Biochemist: The site on UPF0340 protein SAMN05216245_11116, from Bacillota, mixes greasy side chains with charges and exposed backbone. How does a minibinder cover the grease while satisfying the polar groups?

The target: MELAQIAAAVTSAAEELIAAAQPKPGRIFVLGCSTSEVLGSKIGTARSPETAEAILTALLAVTRAHGLYLAVQCCEHLNRALVVEEAAMDAFGLTQVTVHPVPEAGGSAASRAYELFARPVVVESVTADLGMDIGQTLIGMHLKRVAVPVRLRVKTVGEAILTAARTRPPLIGGERAKYF

The starting binder: QKYKNKQRANELMLAADKYDDLREVHAMMFAFMAYVKEEYGKDVEDLTDAEFEEAIAYFLSQN

Structure prediction before any mutation:
């Protein structure tokens, strides 16, 4: 899989998801990404940094064009904490945590985001309006309820399975409730 | 084979029509990983195929 093809897949998937979700500006788009899964049979090469770069550069361009904050989930070694811009933390009152993500503890995508963001911080959790999970890193805890899966034309990024979600308000009440 | 078992478990949970919310699917994934750790003393990816099939079948039967 060429890096250009990875970047194109990410761009196409994110644009389709945003079209389906119709998020207002100033909302959070969460990314979970395993470069190990993207590389798949090519794992163990020096290509993890380039792969992370291609994915994040593409996704950051898309989210910025739509006025969205990008939150990048760290690996389980950092409790799936998220790299965000300080402005996002301030806008949503997010709880900062003390850590500097590196590839060995944070993962390649989160580490690269920490380098790419203008004022990076790491926060404990987010409540995002939409998101993509590249390689089944499990982003569900960082989405608003109800996190509705979205079927995209793009099914994979490299060798990684792509899962995407938008959100909707939950129905409350029950049999007697009126929803219209 | 890095995430073979997690991928399979996630696919089975997504295929169940009762989980229309990715938050719930991923909460069940964490519950399954905790169950495997407690009952098998292993991480999910360290299960043999036979252990995985036994674990996932029992786990889903309880939910």
């Amino acid at each position: 899989m060429e890096l250009a093809q990875i970047a194109a897949a990410v761009t196409s998937a994110a644009e389709e998801l945003i079209a389906a979700a119709q998020p207002k500006p100033g909302r959070i788009f969460v990314l979970g990404c395993s470069t190990s899964e993207v590389l798949g049979s090519k794992i163990g090469t020096a290509r993890s940094p380039e792969t992370a770069e291609a994915i994040l550069t593409a996704l950051l361009a898309v989210t910025r064009a739509h006025g969205l904050y990008l939150a990048v989930q760290c690996c389980e070694h950092l409790n799936r904490a998220l790299v965000v811009e300080e402005a996002a933390m301030d806008a949503f009152g997010l709880t900062q945590v003390t850590v500097h993500p590196v590839p060995e503890a944070g993962g390649s995508a989160a580490s690269r985001a920490y380098e790419l963001f203008a004022r990076p911080v790491v926060v404990e959790s987010v409540t995002a309006d939409l998101g993509m999970d590249i390689g089944q890193t499990l982003i569900g805890m960082h989405l608003k309820r109800v996190a509705v899966p979205v079927r995209l034309r793009v099914k994979t990024v490299g060798e990684a399975i792509l899962t995407a979600a938008r959100t909707r308000p939950p129905l409350i009440g029950g049999e007697r409730a009126k929803y219209f | 084979q890095k995430y073979k078992n997690k991928q399979r478990a996630n696919e089975l949970m997504l295929a169940a029509d009762k989980y229309d919310d990715l938050r719930e699917v991923h909460a069940m994934m964490f519950a399954f990983m905790a169950y495997v750790k407690e009952e098998y003393g292993k991480d999910v990816e360290d299960l043999t195929d036979a252990e995985f099939e036994e674990a996932i079948a029992y786990f889903l039967s309880q939910n």

Structural biologist: That takes both shape and chemistry. All the structures and outcomes here are computed, not measured, and real binding may differ. Each variant is built from and compared with the reference, the best design so far.

Biochemist: What is your verdict on Q1M, Y3N and K6M? Binder Tyr3 rests on target Glu37, Lys6 grazes target Gln136, and Gln1 has no lasting contact.

Structural biologist: A large predicted hindrance. The binder cannot be placed reliably, and I can't single out a substitution.

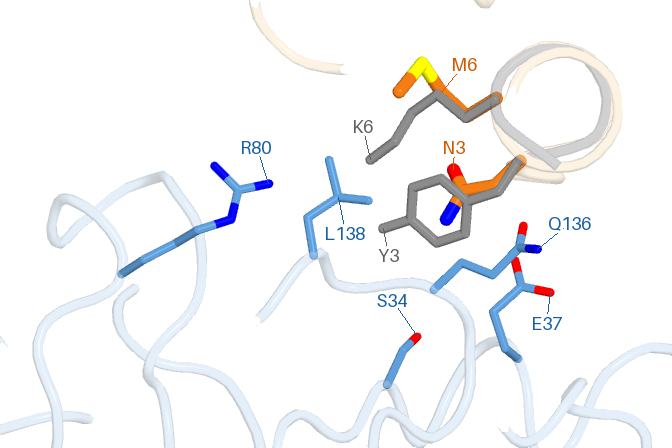
Y3N and K6M on the reference pose near target Glu37 and Gln136, with old side chains gray, new ones orange and target residues blue. Here and below, any dashes link polar atoms that lie close in one sampled model; some don't hold up in repeat predictions, and the text doesn't count them.

Biochemist: H26Y, F30M and E45D: good idea or bad? His26 touches target Leu138 and hydrogen-bonds to the backbone of Ile139 and Gly140. Phe30 meets target Arg80, Leu138 and Met141; Glu45 has no steady partner.

Structural biologist: Bad; predicted binding drops sharply, with no dependable pose. Replacing both rings may disturb the fit against that target loop.

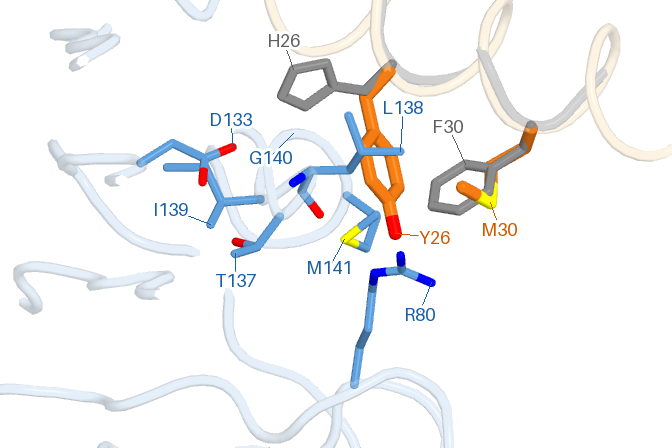
H26Y and F30M on the reference pose, near target Arg80 and Leu138 to Met141.

Biochemist: What do Y3F, M29R and F30P do to the complex? Tyr3 meets target Glu37, while Met29 and Phe30 share target Leu138.

Structural biologist: They are expected to weaken it greatly, and its geometry is unresolved. Proline may disrupt the binder's second helix, and arginine brings charge to a greasy contact.

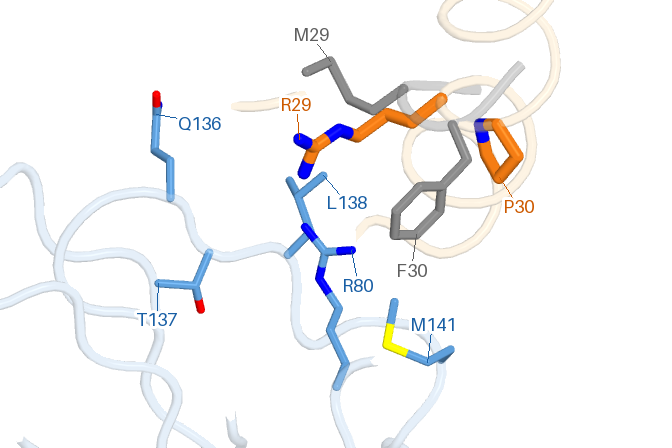
F30P and M29R on the reference pose, near target Arg80, Leu138 and Met141.

Biochemist: Do Y3N and M33Q help or hinder? They replace the ring on target Glu37 and a methionine brushing target Leu138.

Structural biologist: They hinder severely in the prediction. Both give up nonpolar surface, but without a trustworthy pose that explanation is a guess.

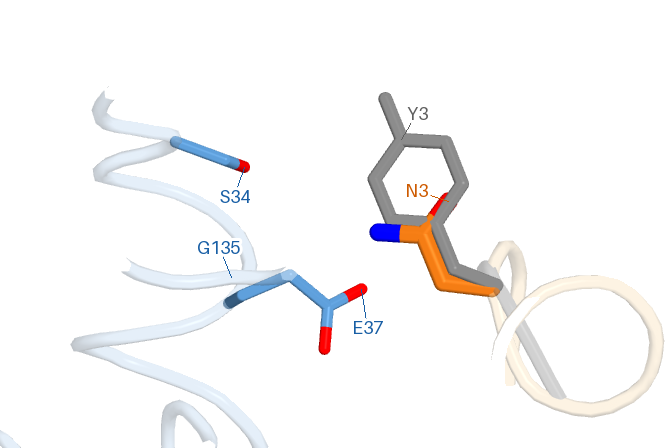
Y3N on the reference pose, near target Ser34, Glu37 and Gly135.

Biochemist: Is D20L alone a good idea? Asp20, in the loop between binder helices, only skims target Val146 to Pro149.

Structural biologist: A bad one; computed affinity falls steeply and no clear pose emerges. Such faint contacts don't explain it, though aspartate may support the loop's shape.

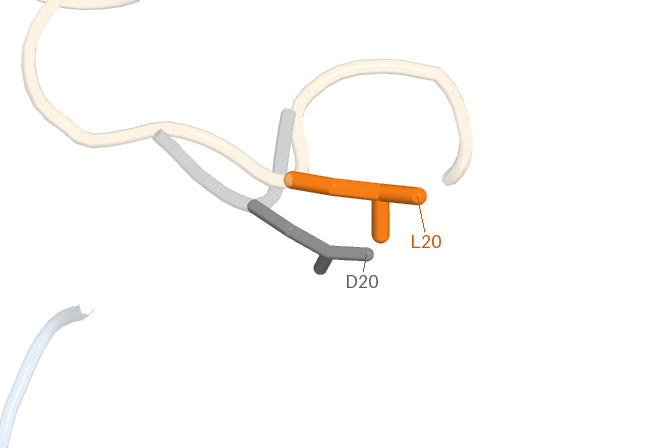
D20L on the reference pose, with no target residue close enough to draw.

Biochemist: What does L14I do to the strength of the complex? Leu14, in the binder's first helix, has no steady target contact.

Structural biologist: It weakens the modelled complex and leaves the placement uncertain. Isoleucine branches near the backbone, which might cost some helix stability.

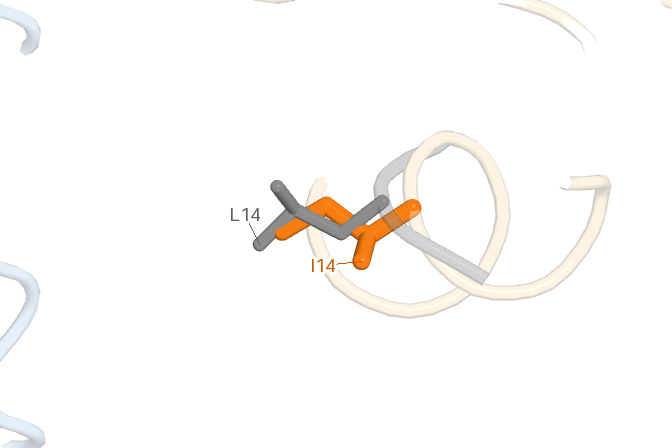
L14I on the reference pose, with no target residue near enough to show.

Biochemist: Your verdict on Y3F, D21E and R23M? Tyr3 touches target Glu37; Asp21 and Arg23 hydrogen-bond to the target backbone at Ala147 and Leu143, respectively.

Structural biologist: A major predicted hindrance, with no reliable arrangement. Those bonds may be lost, since glutamate is longer than aspartate and methionine's side chain cannot donate one.

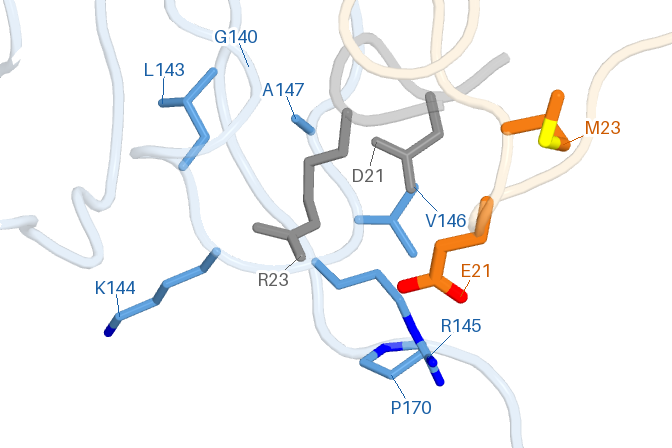
R23M and D21E on the reference pose, near target Leu143 to Ala147.

Biochemist: Q1M with H26Y, good or bad? Gln1 has no regular partner, while His26 holds the target backbone at Ile139 and Gly140.

Structural biologist: Bad; expected binding falls a long way. The pose is uncertain, but the larger ring may fit poorly with the rest of this binder.

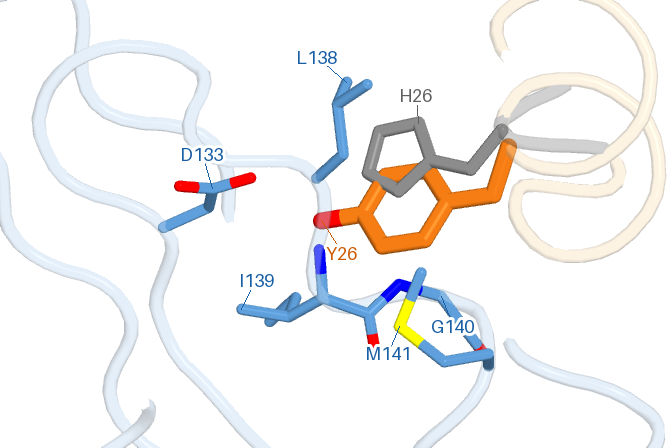
H26Y on the reference pose, near target Asp133 and Leu138 to Met141.

Biochemist: How do L14I and F30M affect the complex? Leu14 lacks a steady contact; Phe30 lies against target Arg80, Leu138 and Met141.

Structural biologist: They greatly weaken it in the prediction, leaving no convincing pose. The loss exceeds that from L14I alone, suggesting flexible methionine replaces the flat ring poorly.

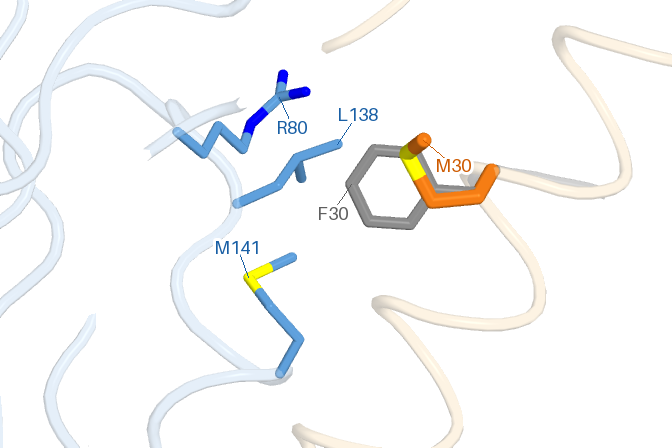
F30M on the reference pose, near target Arg80, Leu138 and Met141.

Biochemist: Are Q7N, D20G and F30L a help or a hindrance? Gln7 touches target Gln136 and Ile161, Asp20 skims the target strand around Ala147, and Phe30 covers target Leu138.

Structural biologist: A large hindrance, as computed, and the binder has no settled position. Shorter reach or a floppier loop could be responsible.

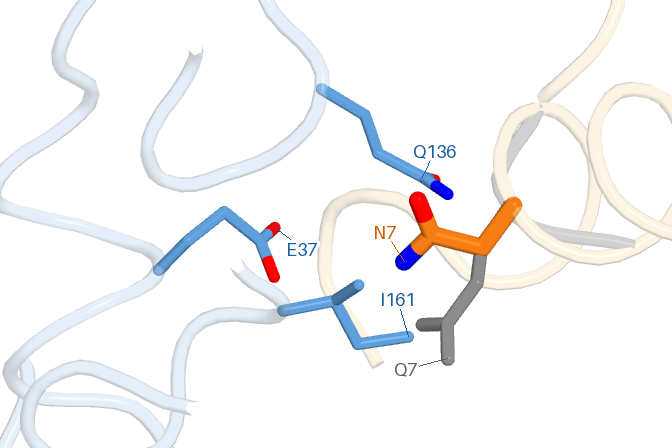
Q7N on the reference pose, near target Glu37, Gln136 and Ile161.

Biochemist: Are Y3E, D21L and F30E a good idea? The old residues' partners include target Glu37, Ala147 and Leu138, respectively.

Structural biologist: No, predicted binding drops heavily. Lacking a credible pose, I can only suspect repulsion from target Glu37, a lost hydrogen bond, or charge against a greasy patch.

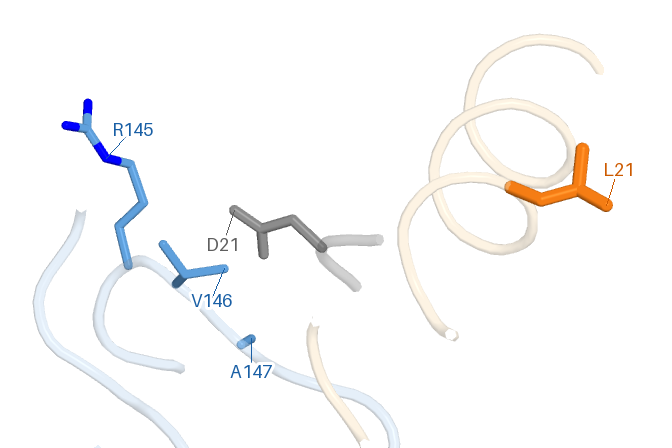
D21L on the reference pose, near target Arg145, Val146 and Ala147.

Biochemist: What do K6M and H26Y do to the complex? Lys6 just reaches target Gln136, and His26 sits against target Leu138 to Gly140.

Structural biologist: They weaken the modelled complex greatly, with no dependable contacts to explain why. The starting binder remains the reference.

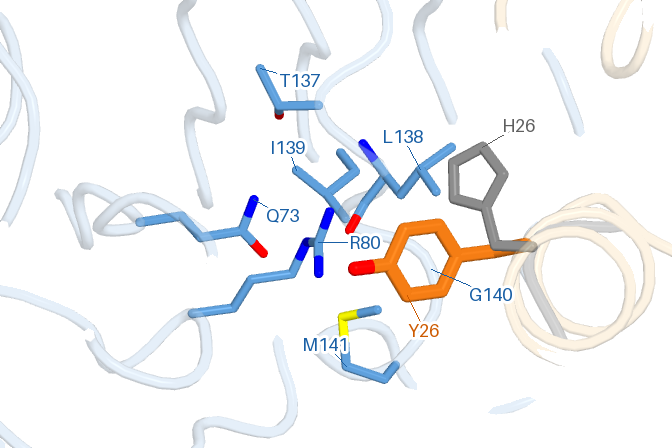
H26Y on the reference pose, near target Arg80 and Thr137 to Met141.

Biochemist: Your verdict on Y3N, L14I and H26Y together? Tyr3 rests on target Glu37, Leu14 has no steady partner, and His26 bonds to target Ile139 and Gly140.

Structural biologist: A predicted help, and all three enter the reference. The pose shifts. Asn3 hydrogen-bonds to target Glu37 and the Glu159 backbone, and touches Ile161. Ile14 reaches target Pro149 and Arg151. Tyr26 keeps the contact with target Leu138 and the Ile139 backbone bond, adding a hydrogen bond to Asp133.

Elsewhere, binder Glu11 gains salt bridges to target Arg151 and Lys155, and binder Lys2 meets target Gly40. Binder Asn10 leaves target Gln136, and binder Arg23 leaves target Arg145 and Ala147. Each substitution also appears in losing variants, so they probably depend on one another to favor the shifted pose.

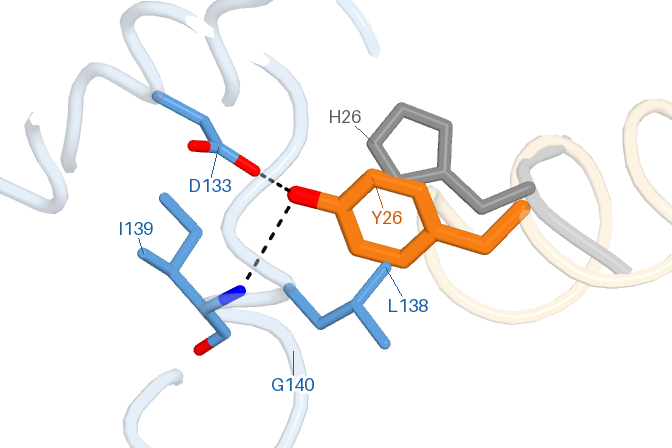
H26Y with the old binder laid onto the new pose, near target Asp133, Leu138, Ile139 and Gly140.

Biochemist: Q7L and M13L, good idea or bad? In the binder's first helix, Gln7 now touches target Ile161, and Met13 has no stable target contact.

Structural biologist: Good; predicted affinity rises, and both are kept. Leu7 lies against target Thr156 and Ile161, while Leu13 has no steady partner. Better nonpolar packing may outweigh the loss of binder Glu11's salt bridge to target Arg151, though the two substitutions cannot be separated.

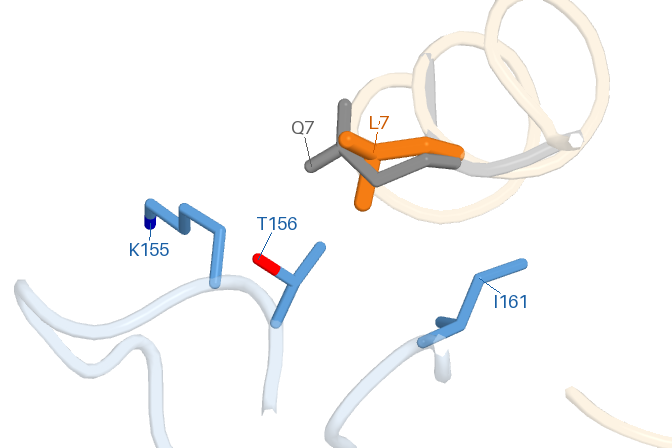
Q7L near target Lys155, Thr156 and Ile161.

Biochemist: What does A16S do to the complex? Ala16, on the same helix, makes no sustained target contact.

Structural biologist: It is expected to strengthen it, and joins the reference. Ser16 makes no steady contact either, so its contacts don't explain the gain.

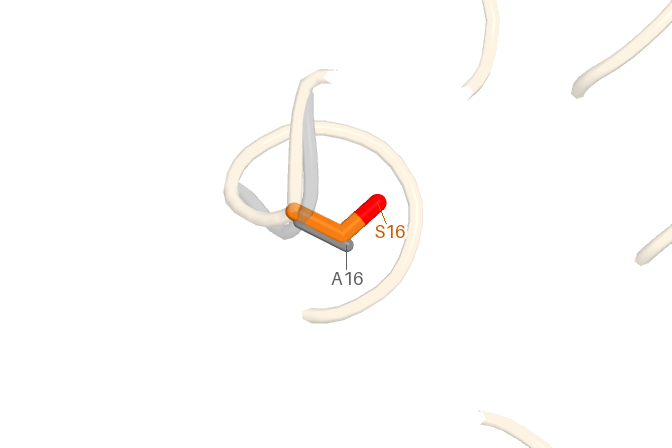
A16S, with no target residue close enough to draw.

Biochemist: Which design comes out best overall?

Structural biologist: The one carrying Y3N, Q7L, M13L, L14I, A16S and H26Y. It is predicted to bind far better than the start, with a confidently modelled interface.

Its sequence: QKNKNKLRANELLIASDKYDDLREVYAMMFAFMAYVKEEYGKDVEDLTDAEFEEAIAYFLSQN

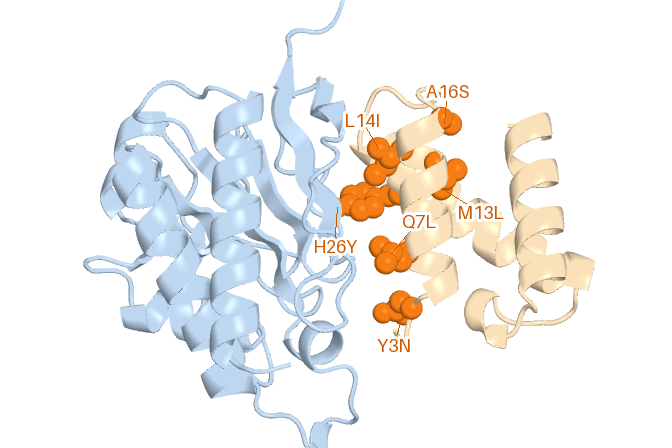
The whole final complex, with the target pale blue, the binder pale orange and side chains that differ from the start as orange spheres.

Biochemist: So what does this target want from a binder?

Structural biologist: The predictions favor nonpolar contacts flanked by hydrogen bonds. The binder's first helix offers aliphatic Leu7 to target Thr156 and Ile161, and Ile14 to target Pro149 and Arg151, with acidic Glu11 beside target Lys155. Small, polar Asn3 bonds to the target's Glu159 backbone.

In the binder's connecting loop, they favor short acids: Asp20 forms a salt bridge with target Arg168, and Asp21 bonds to the target's Ala147 backbone. On the second helix, Leu22 pairs backbone to backbone with that same alanine and nestles against target Ile139 and Ala165. Binder Arg23 donates hydrogen bonds to the target backbone at Gly140 and Leu143. Aromatic Tyr26 and Phe30 cover target Leu138, with the tyrosine also bonding to target Asp133.

They argue against leucine at binder position 20 and, less directly, against replacing Asp21, Arg23 or Phe30, which change only alongside other residues. Above all, they favor Asn3, Ile14 and Tyr26 as a set, since every variant carrying just one of them loses ground.